Nanobody design against endodeoxyribonuclease RUS

The target is endodeoxyribonuclease RUS: MAVLIEKPCKSVLLPYPNKDLNPNKRLNPHVKAKVFKAAKNEAYTLAEKAGLKGIQQRKLRLLFSPPDRRRRDLDNMHASMKAALDGIALAIGCDDSEFCPIIIDRAPPVKGGSVLVEFYE

The starting nanobody, numbered sequentially along its chain: QVQLVESGGGLVQAGGSLRLSCAASGFTSSTFYMAWFRRAPGKEREFVAAIVASSGSTFYTDSVKGRFTISRDHAKNTVSLQMNSLRPEDTAVYYCAALTVDPVTNAADYYWGQGTRVTVSA

Folding the sequences together gives this model.
């Protein structure tokens, strides 16, 4: 369940990660690289539009609203976000290794799914 | 500027009922969902219930399922929490929350009310 500790400094809504980014998915390396690059570029663009360039916050919460009620493993959901986090880090002007802590949480399902990325002090 | 104002809190005996309301005003972005959270003394704020604006789908934390009902009046942009069969452990400050998303930038914003106190006596 979603736990809101405090109001975030900034947030951006991302699309739910492409199913081919799930670490359990076996893919041709060239296909996986394409999907990864597309997800990274999309997250970069959305982060820029949301005004994240130059922010100093490195504490994140990833709030997953899945597209349906099927059960999903939090570890795989987080792992599927690697490309998006790389894109966001690039837009901010940092390395994704600087994001710490990363809180993984669930919210109610929404049509098409989404991931809210929140930045905290 | 968006404002959320909670009302309906008070003192009630265990087994009783209360209806909380949250009036939202000043919306310029699309509401993604509205929710109720609560903070009991000495505890972190916890999720209680949410309603998805587009579908009306509702979600509840396990401890309130079957006792609490979240509903939304779209015309008045209000959300309510009907709380039945209240227990002393439901004692908390209840906060209304809204998540909005800018349709152009995808920037998301949270809005919180100031809270309304609910006390459930044994």
């Amino acid at each position: 369940m979603a736990v809101l500790i405090e109001k975030p400094c900034k947030s951006v809504l991302l699309p739910y990660p492409n199913k081919d980014l799930n670490p359990n998915k076996r893919l041709n390396p060239h296909v996986k690289a394409k999907v990864f690059k597309a997800a990274k570029n999309e997250a970069y663009t959305l982060a820029e539009k949301a005004g994240l360039k130059g922010i100093q916050q490195r504490k994140l919460r990833l709030l997953f609203s899945p597209p349906d009620r099927r059960r999903r493993d939090l570890d795989n959901m987080h792992a599927s976000m690697k490309a998006a986090l790389d894109g966001i880090a690039l837009a901010i002007g940092c390395d994704d290794s600087e994001f710490c802590p990363i809180i993984i949480d669930r919210a109610p399902p929404v049509k098409g799914g989404s991931v809210l990325v929140e930045f905290y002090e | 500027q968006v404002q959320l104002v909670e009302s309906g809190g008070g003192l009630v005996q265990a087994g009783g009922s209360l209806r909380l309301s949250c009036a939202a005003s000043g919306f310029t972005s699309s509401t993604f969902y509205m929710a109720w959270f609560r903070r009991a003394p000495g505890k972190e704020r916890e999720f209680v219930a949410a309603i998805v604006a587009s579908s009306g789908s509702t979600f509840y934390t396990d401890s309130v399922k079957g006792r609490f009902t979240i509903s939304r009046d779209h015309a008045k942009n209000t959300v309510s929490l009907q709380m039945n069969s209240l227990r002393p452990e439901d004692t908390a400050v209840y906060y209304c929350a809204a998540l909005t998303v800018d349709p152009v930038t995808n920037a998301a914003d949270y809005y919180w009310g100031q809270g309304t106190r609910v006390t459930v006596s044994a």

All structures and binding effects described here are computed estimates that experiments would have to confirm.

The first mutant changes the nanobody's asparagine 106 to glycine, and predicted affinity decreases. In the starting design, Asn106 in CDR3 pairs backbone to backbone with target Leu13, also hydrogen-bonds to that backbone through its side chain, and rests against target Leu46. The mutant has no reliable bound model, but losing the amide and loosening the loop are plausible costs.

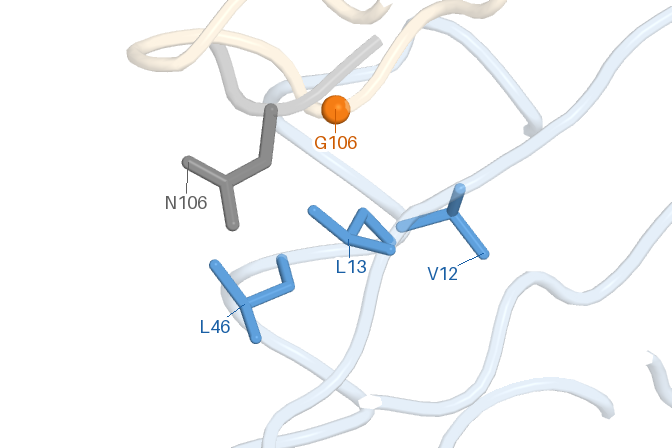
Asparagine 106 to glycine, with the old side chain in gray, the new residue in orange and target Val12, Leu13 and Leu46 in blue. Only one of the repeated predictions is pictured each time, with dashes for its possible hydrogen bonds; the text follows the consensus of the predictions, so the two can differ.

Changing asparagine 106 to tyrosine and alanine 107 to tyrosine ranks lower than the starting design, which remains the baseline. The small Ala107 sits against Ala50 in a target helix. Aromatic rings may crowd this spot while sacrificing the asparagine's side-chain hydrogen bond, though the mutant's placement is too uncertain to show it.

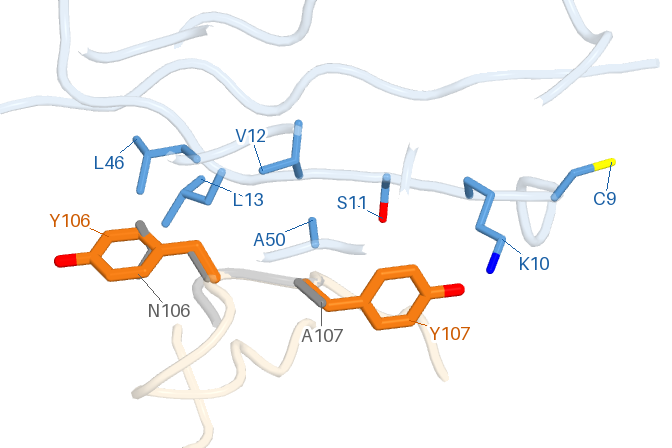
Asparagine 106 and alanine 107 to tyrosine, near target Ser11, Leu13, Leu46 and Ala50.

With phenylalanine 32 to tyrosine and tyrosine 110 to phenylalanine, the nanobody is expected to be a weaker binder. Phe32 in CDR1 contacts target Leu13 and Val110. The nanobody's Tyr110, in CDR3, lies against target Leu4, Pro8, Leu116 and Glu118 and hydrogen-bonds to that glutamate. Adding a hydroxyl at a nonpolar patch or removing one from a polar partner could each hurt, and no dependable structure distinguishes them.

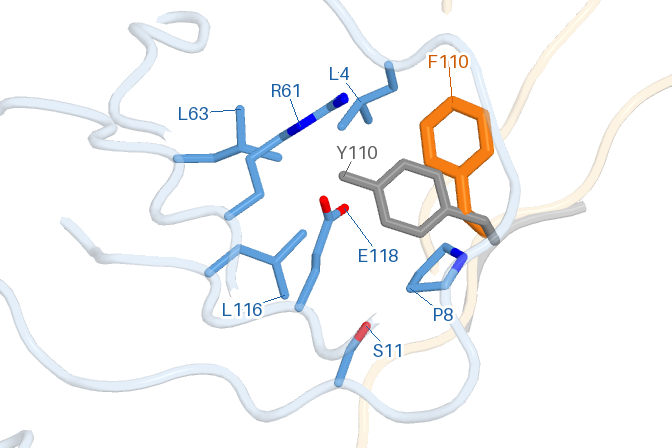
Tyrosine 110 to phenylalanine, with target Leu4, Pro8, Leu116 and Glu118.

Mutating leucine 99 to aspartate sharply decreases predicted affinity. Leu99 in CDR3 makes a hydrophobic contact with target Leu116. The aspartate's contacts cannot be assigned, but a carboxylate here would probably give up water without finding a compensating partner.

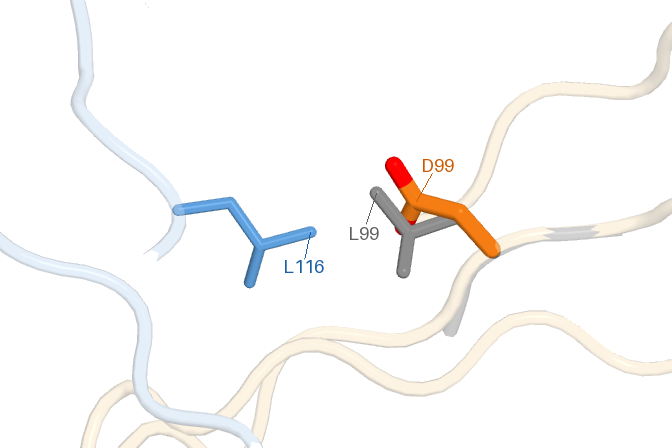
Leucine 99 to aspartate, overlaid on the baseline pose beside target Leu116.

The mutant combining alanine 53 to tryptophan and phenylalanine 59 to tryptophan ranks higher and becomes the baseline. Both positions are in CDR2, and residue 53 has no consistent target contact before or after. Phe59 lies against target Arg69, Pro108 and Pro109, whereas Trp59 meets Pro108 and Met1. The larger ring may help by reaching the target's N-terminus, although an indirect contribution from Trp53 cannot be excluded.

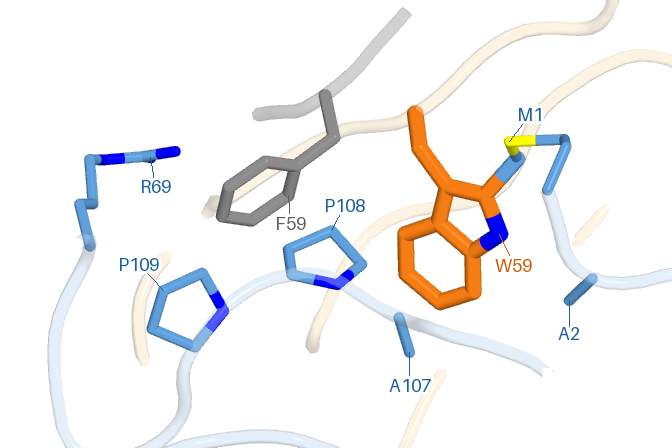
Phenylalanine 59 to tryptophan, with target Met1, Arg69, Pro108 and Pro109.

On this baseline, threonine 105 to glutamine is expected to give a much weaker binder. Thr105 in CDR3 leans on Lys49 in the target helix. A short, branched side chain may fit there, or hold the loop in shape, better than a long, flexible one. Without a trustworthy model of the mutant complex, this remains an inference.

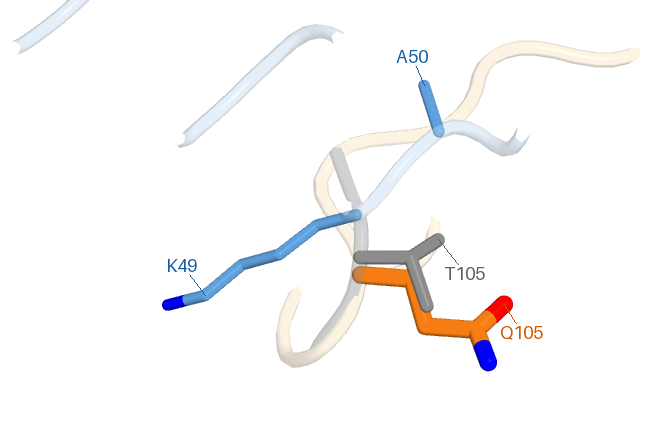
Threonine 105 to glutamine, beside target Lys49 and Ala50.

Predicted affinity decreases when phenylalanine 32 to methionine is paired with tyrosine 110 to arginine. Met32 retains the contacts with target Leu13 and Val110. Arg110 forms a salt bridge with target Glu118 and a hydrogen bond to the Glu6 backbone, but it loses the tyrosine's packing and approaches the positive charge of target Arg61. Those costs may outweigh the new polar contacts, though the methionine could also contribute.

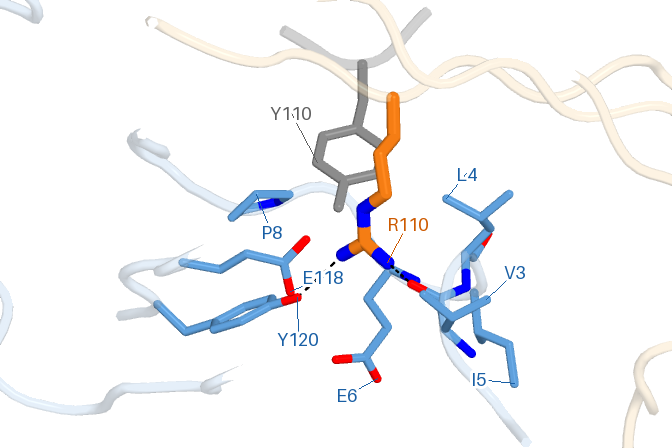
Tyrosine 110 to arginine, with target Leu4, Glu6, Pro8 and Glu118.

Returning tryptophan 59 to phenylalanine while changing tyrosine 110 to serine ranks lower. In the baseline, Trp59 touches target Met1 and Pro108, and Tyr110 covers the patch around target Pro8 and Leu116. Both mutations shrink a contacting side chain, so reduced packing is a reasonable guess, although the mutant cannot be placed with confidence.

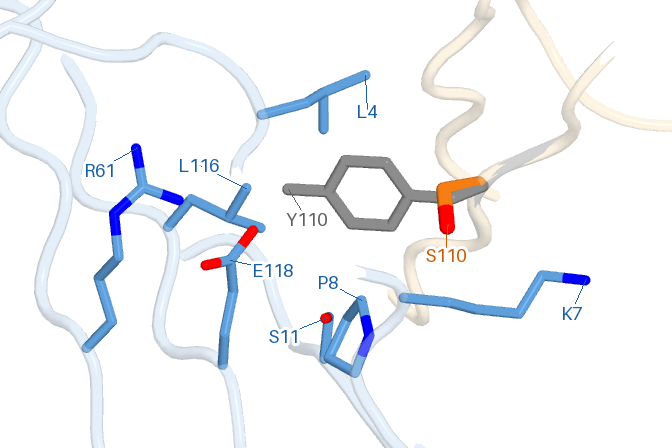
Tyrosine 110 to serine, with target Leu4, Pro8, Leu116 and Glu118.

With threonine 31 to isoleucine and serine 55 to threonine, predicted affinity increases, and both mutations join the baseline. Residue 31 in CDR1 makes no lasting target contact in either form, and residue 55 in CDR2 only grazes target Pro109. Elsewhere, the nanobody's Ser57 gains a contact with target Pro108 while its Phe47 loses one with target Met1. These shifts do not clearly explain the gain.

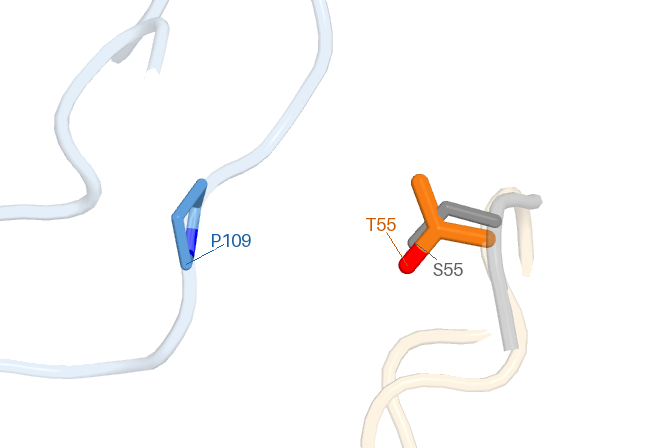
Serine 55 to threonine, beside target Pro109.

Changing tyrosine 33 to serine and threonine 55 to valine ranks far lower. Tyr33 in CDR1 rests on target Leu4, whereas Ser33 has no persistent contact. Val55 only brushes target Pro109 and Lys111, and the nanobody's Ser57 gains a hydrogen bond to the Pro109 backbone. Loss of the aromatic ring is the likelier cause, but neither mutation is tested alone.

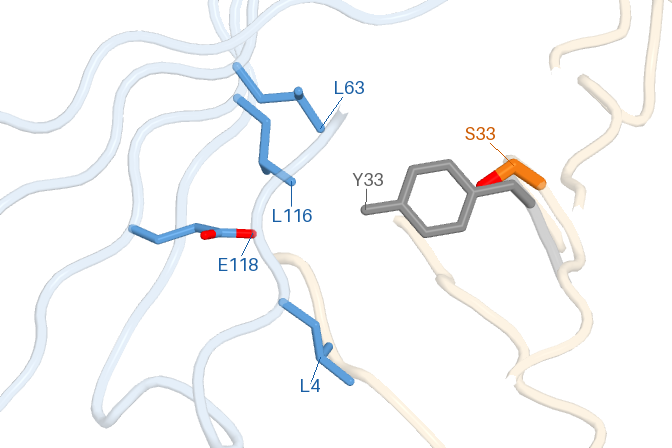
Tyrosine 33 to serine, with target Leu4, Leu63, Leu116 and Glu118.

Together, tryptophan 59 to tyrosine and alanine 108 to tyrosine greatly decrease predicted affinity. Baseline Trp59 now spans target Met1, Ala2, Leu4 and Pro108, while Ala108 in CDR3 sits against target Ser11 and pairs with its backbone. No reliable arrangement emerges for the mutant. A bulky ring at 108 might pry the backbones apart, and the smaller ring at 59 might cover less surface.

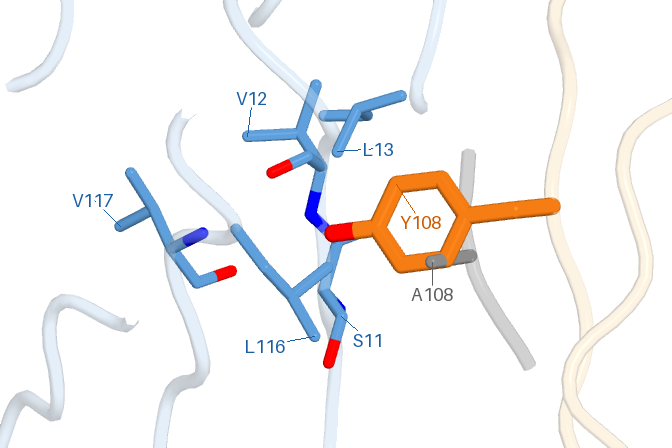
Alanine 108 to tyrosine, overlaid on the baseline pose near target Ser11, Leu13 and Leu116.

The mutant carrying phenylalanine 32 to tyrosine and tryptophan 59 to phenylalanine is expected to be a weaker binder. Tyr32 keeps the contact with target Leu13, adds Val110 and hydrogen-bonds to Ser114. Phe59 holds target Met1 and Pro108 but lets go of Ala2 and Leu4, and the nanobody's Ser57 loses Pro108. The thinner CDR2 packing may cost more than any benefit from the new hydrogen bond.

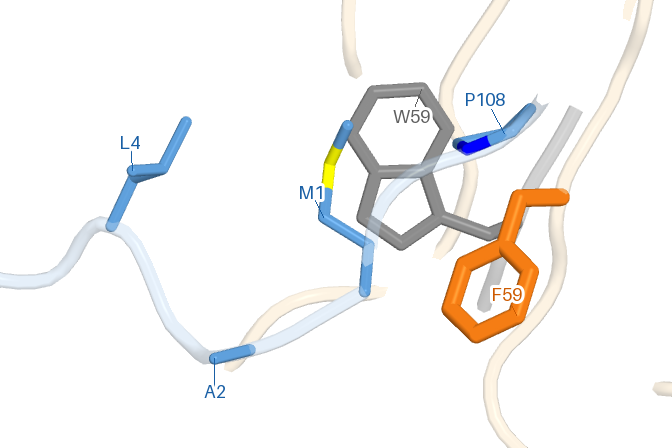
Tryptophan 59 to phenylalanine, with target Met1, Ala2, Leu4 and Pro108.

Mutating valine 104 to aspartate leaves predicted affinity essentially unchanged, and the baseline keeps valine. Either residue at this CDR3 position makes only glancing contact with target Lys49. No salt bridge appears, which suggests that simply placing an opposite charge nearby is not enough.

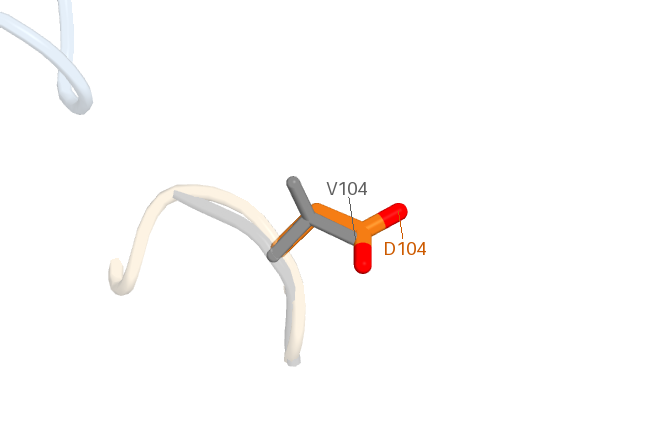
Valine 104 to aspartate, with no target residue close enough to be drawn.

Changing threonine 100 to valine ranks higher, and the mutation is carried forward. Neither residue has a stable target contact, so direct contacts do not explain the result. Swapping a hydroxyl for a methyl group might help settle CDR3 between the contacting residues Leu99 and Val101.

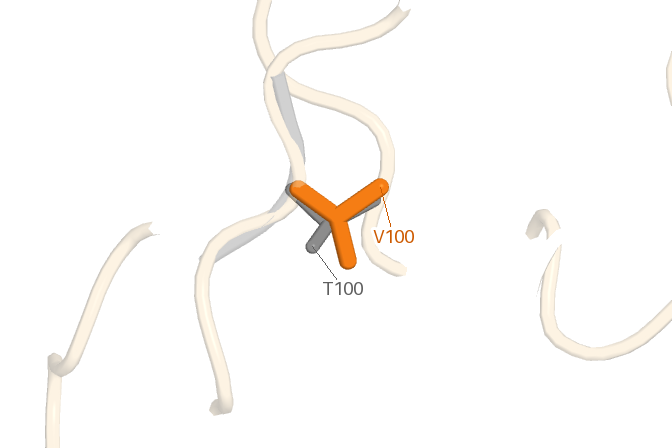
Threonine 100 to valine, with no target residue near enough to appear.

With phenylalanine 32 to leucine and alanine 108 to phenylalanine, predicted affinity decreases steeply. Baseline Phe32 meets target Leu13 and Val110, and Ala108 pairs with target Ser11, but the mutant's contacts are uncertain. As with tyrosine at 108, the ring may be too large for the site, although both of those mutants carry another mutation.

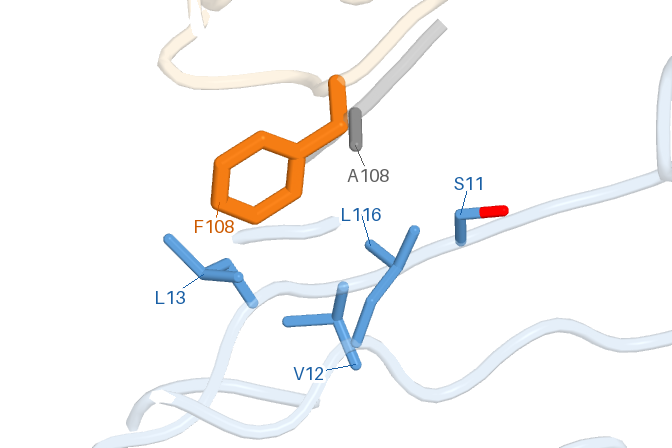
Alanine 108 to phenylalanine, overlaid on the baseline pose near target Ser11, Val12, Leu13 and Leu116.

Mutating valine 101 to tyrosine is expected to produce a far weaker binder. Both residues contact target Leu13 from CDR3, but the mutant loses the contact between framework Arg45 and target Glu6. The larger ring may shift how the nanobody sits, though the contacts only partly account for so large a drop.

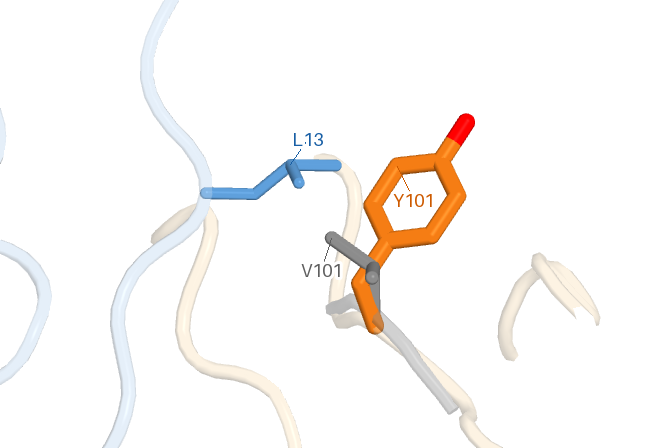
Valine 101 to tyrosine, beside target Leu13.

The best design overall carries Ile31, Trp53, Thr55, Trp59 and Val100: QVQLVESGGGLVQAGGSLRLSCAASGFTSSIFYMAWFRRAPGKEREFVAAIVWSTGSTWYTDSVKGRFTISRDHAKNTVSLQMNSLRPEDTAVYYCAALVVDPVTNAADYYWGQGTRVTVSA

It ranks far higher than the starting design, and its interface is predicted with moderate confidence.

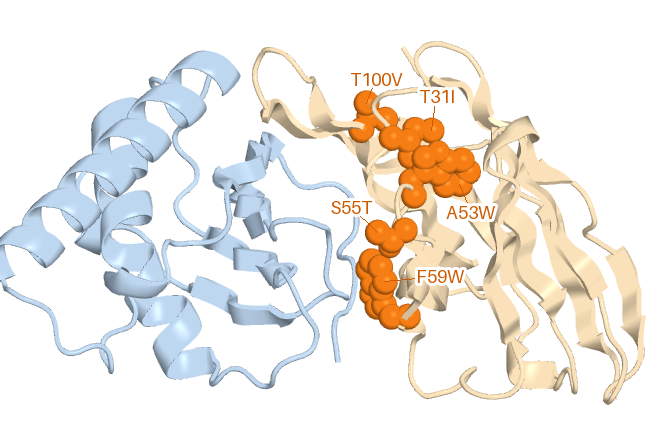
The final complex, with the target in pale blue, the nanobody in pale orange and side chains that differ from the start as orange spheres.

The predictions favor a binder whose CDR3 pairs with the target strand at Ser11 and Leu13 and fits compactly against the helix bearing Leu46, Lys49 and Ala50. Single mutations support keeping the nanobody's hydrophobic Leu99, short branched Val101 and Thr105, and hydrogen-bonding Asn106. Paired mutations suggest, less firmly, that positions 107 and 108 should stay small.

Around that loop, the models favor aromatic side chains on largely nonpolar surfaces. In the final complex, Phe32 covers target Leu13 and Val110, and Tyr33 meets target Leu4 and Leu63 while hydrogen-bonding to Ser65. Trp59 lies against target Leu4, Ala107 and Pro108 and hydrogen-bonds to the Ala2 backbone. Tyr110 retains only target Pro8, yet every mutant replacing it ranks lower, always alongside another mutation. Framework Phe37, Phe47 and Trp112 engage the target's N-terminal segment, where Arg45 forms a salt bridge with target Glu6, but these framework positions are untested.

The predictions argue against a negative charge at 99, glycine at 106, bulky replacements at 101, 105, 107 and 108, and trading aromatic packing for a hydrogen bond or salt bridge. They favor preserving the contacting core and exploring modest, more hydrophobic changes beside it, such as Val100 or the combination of Ile31 and Thr55.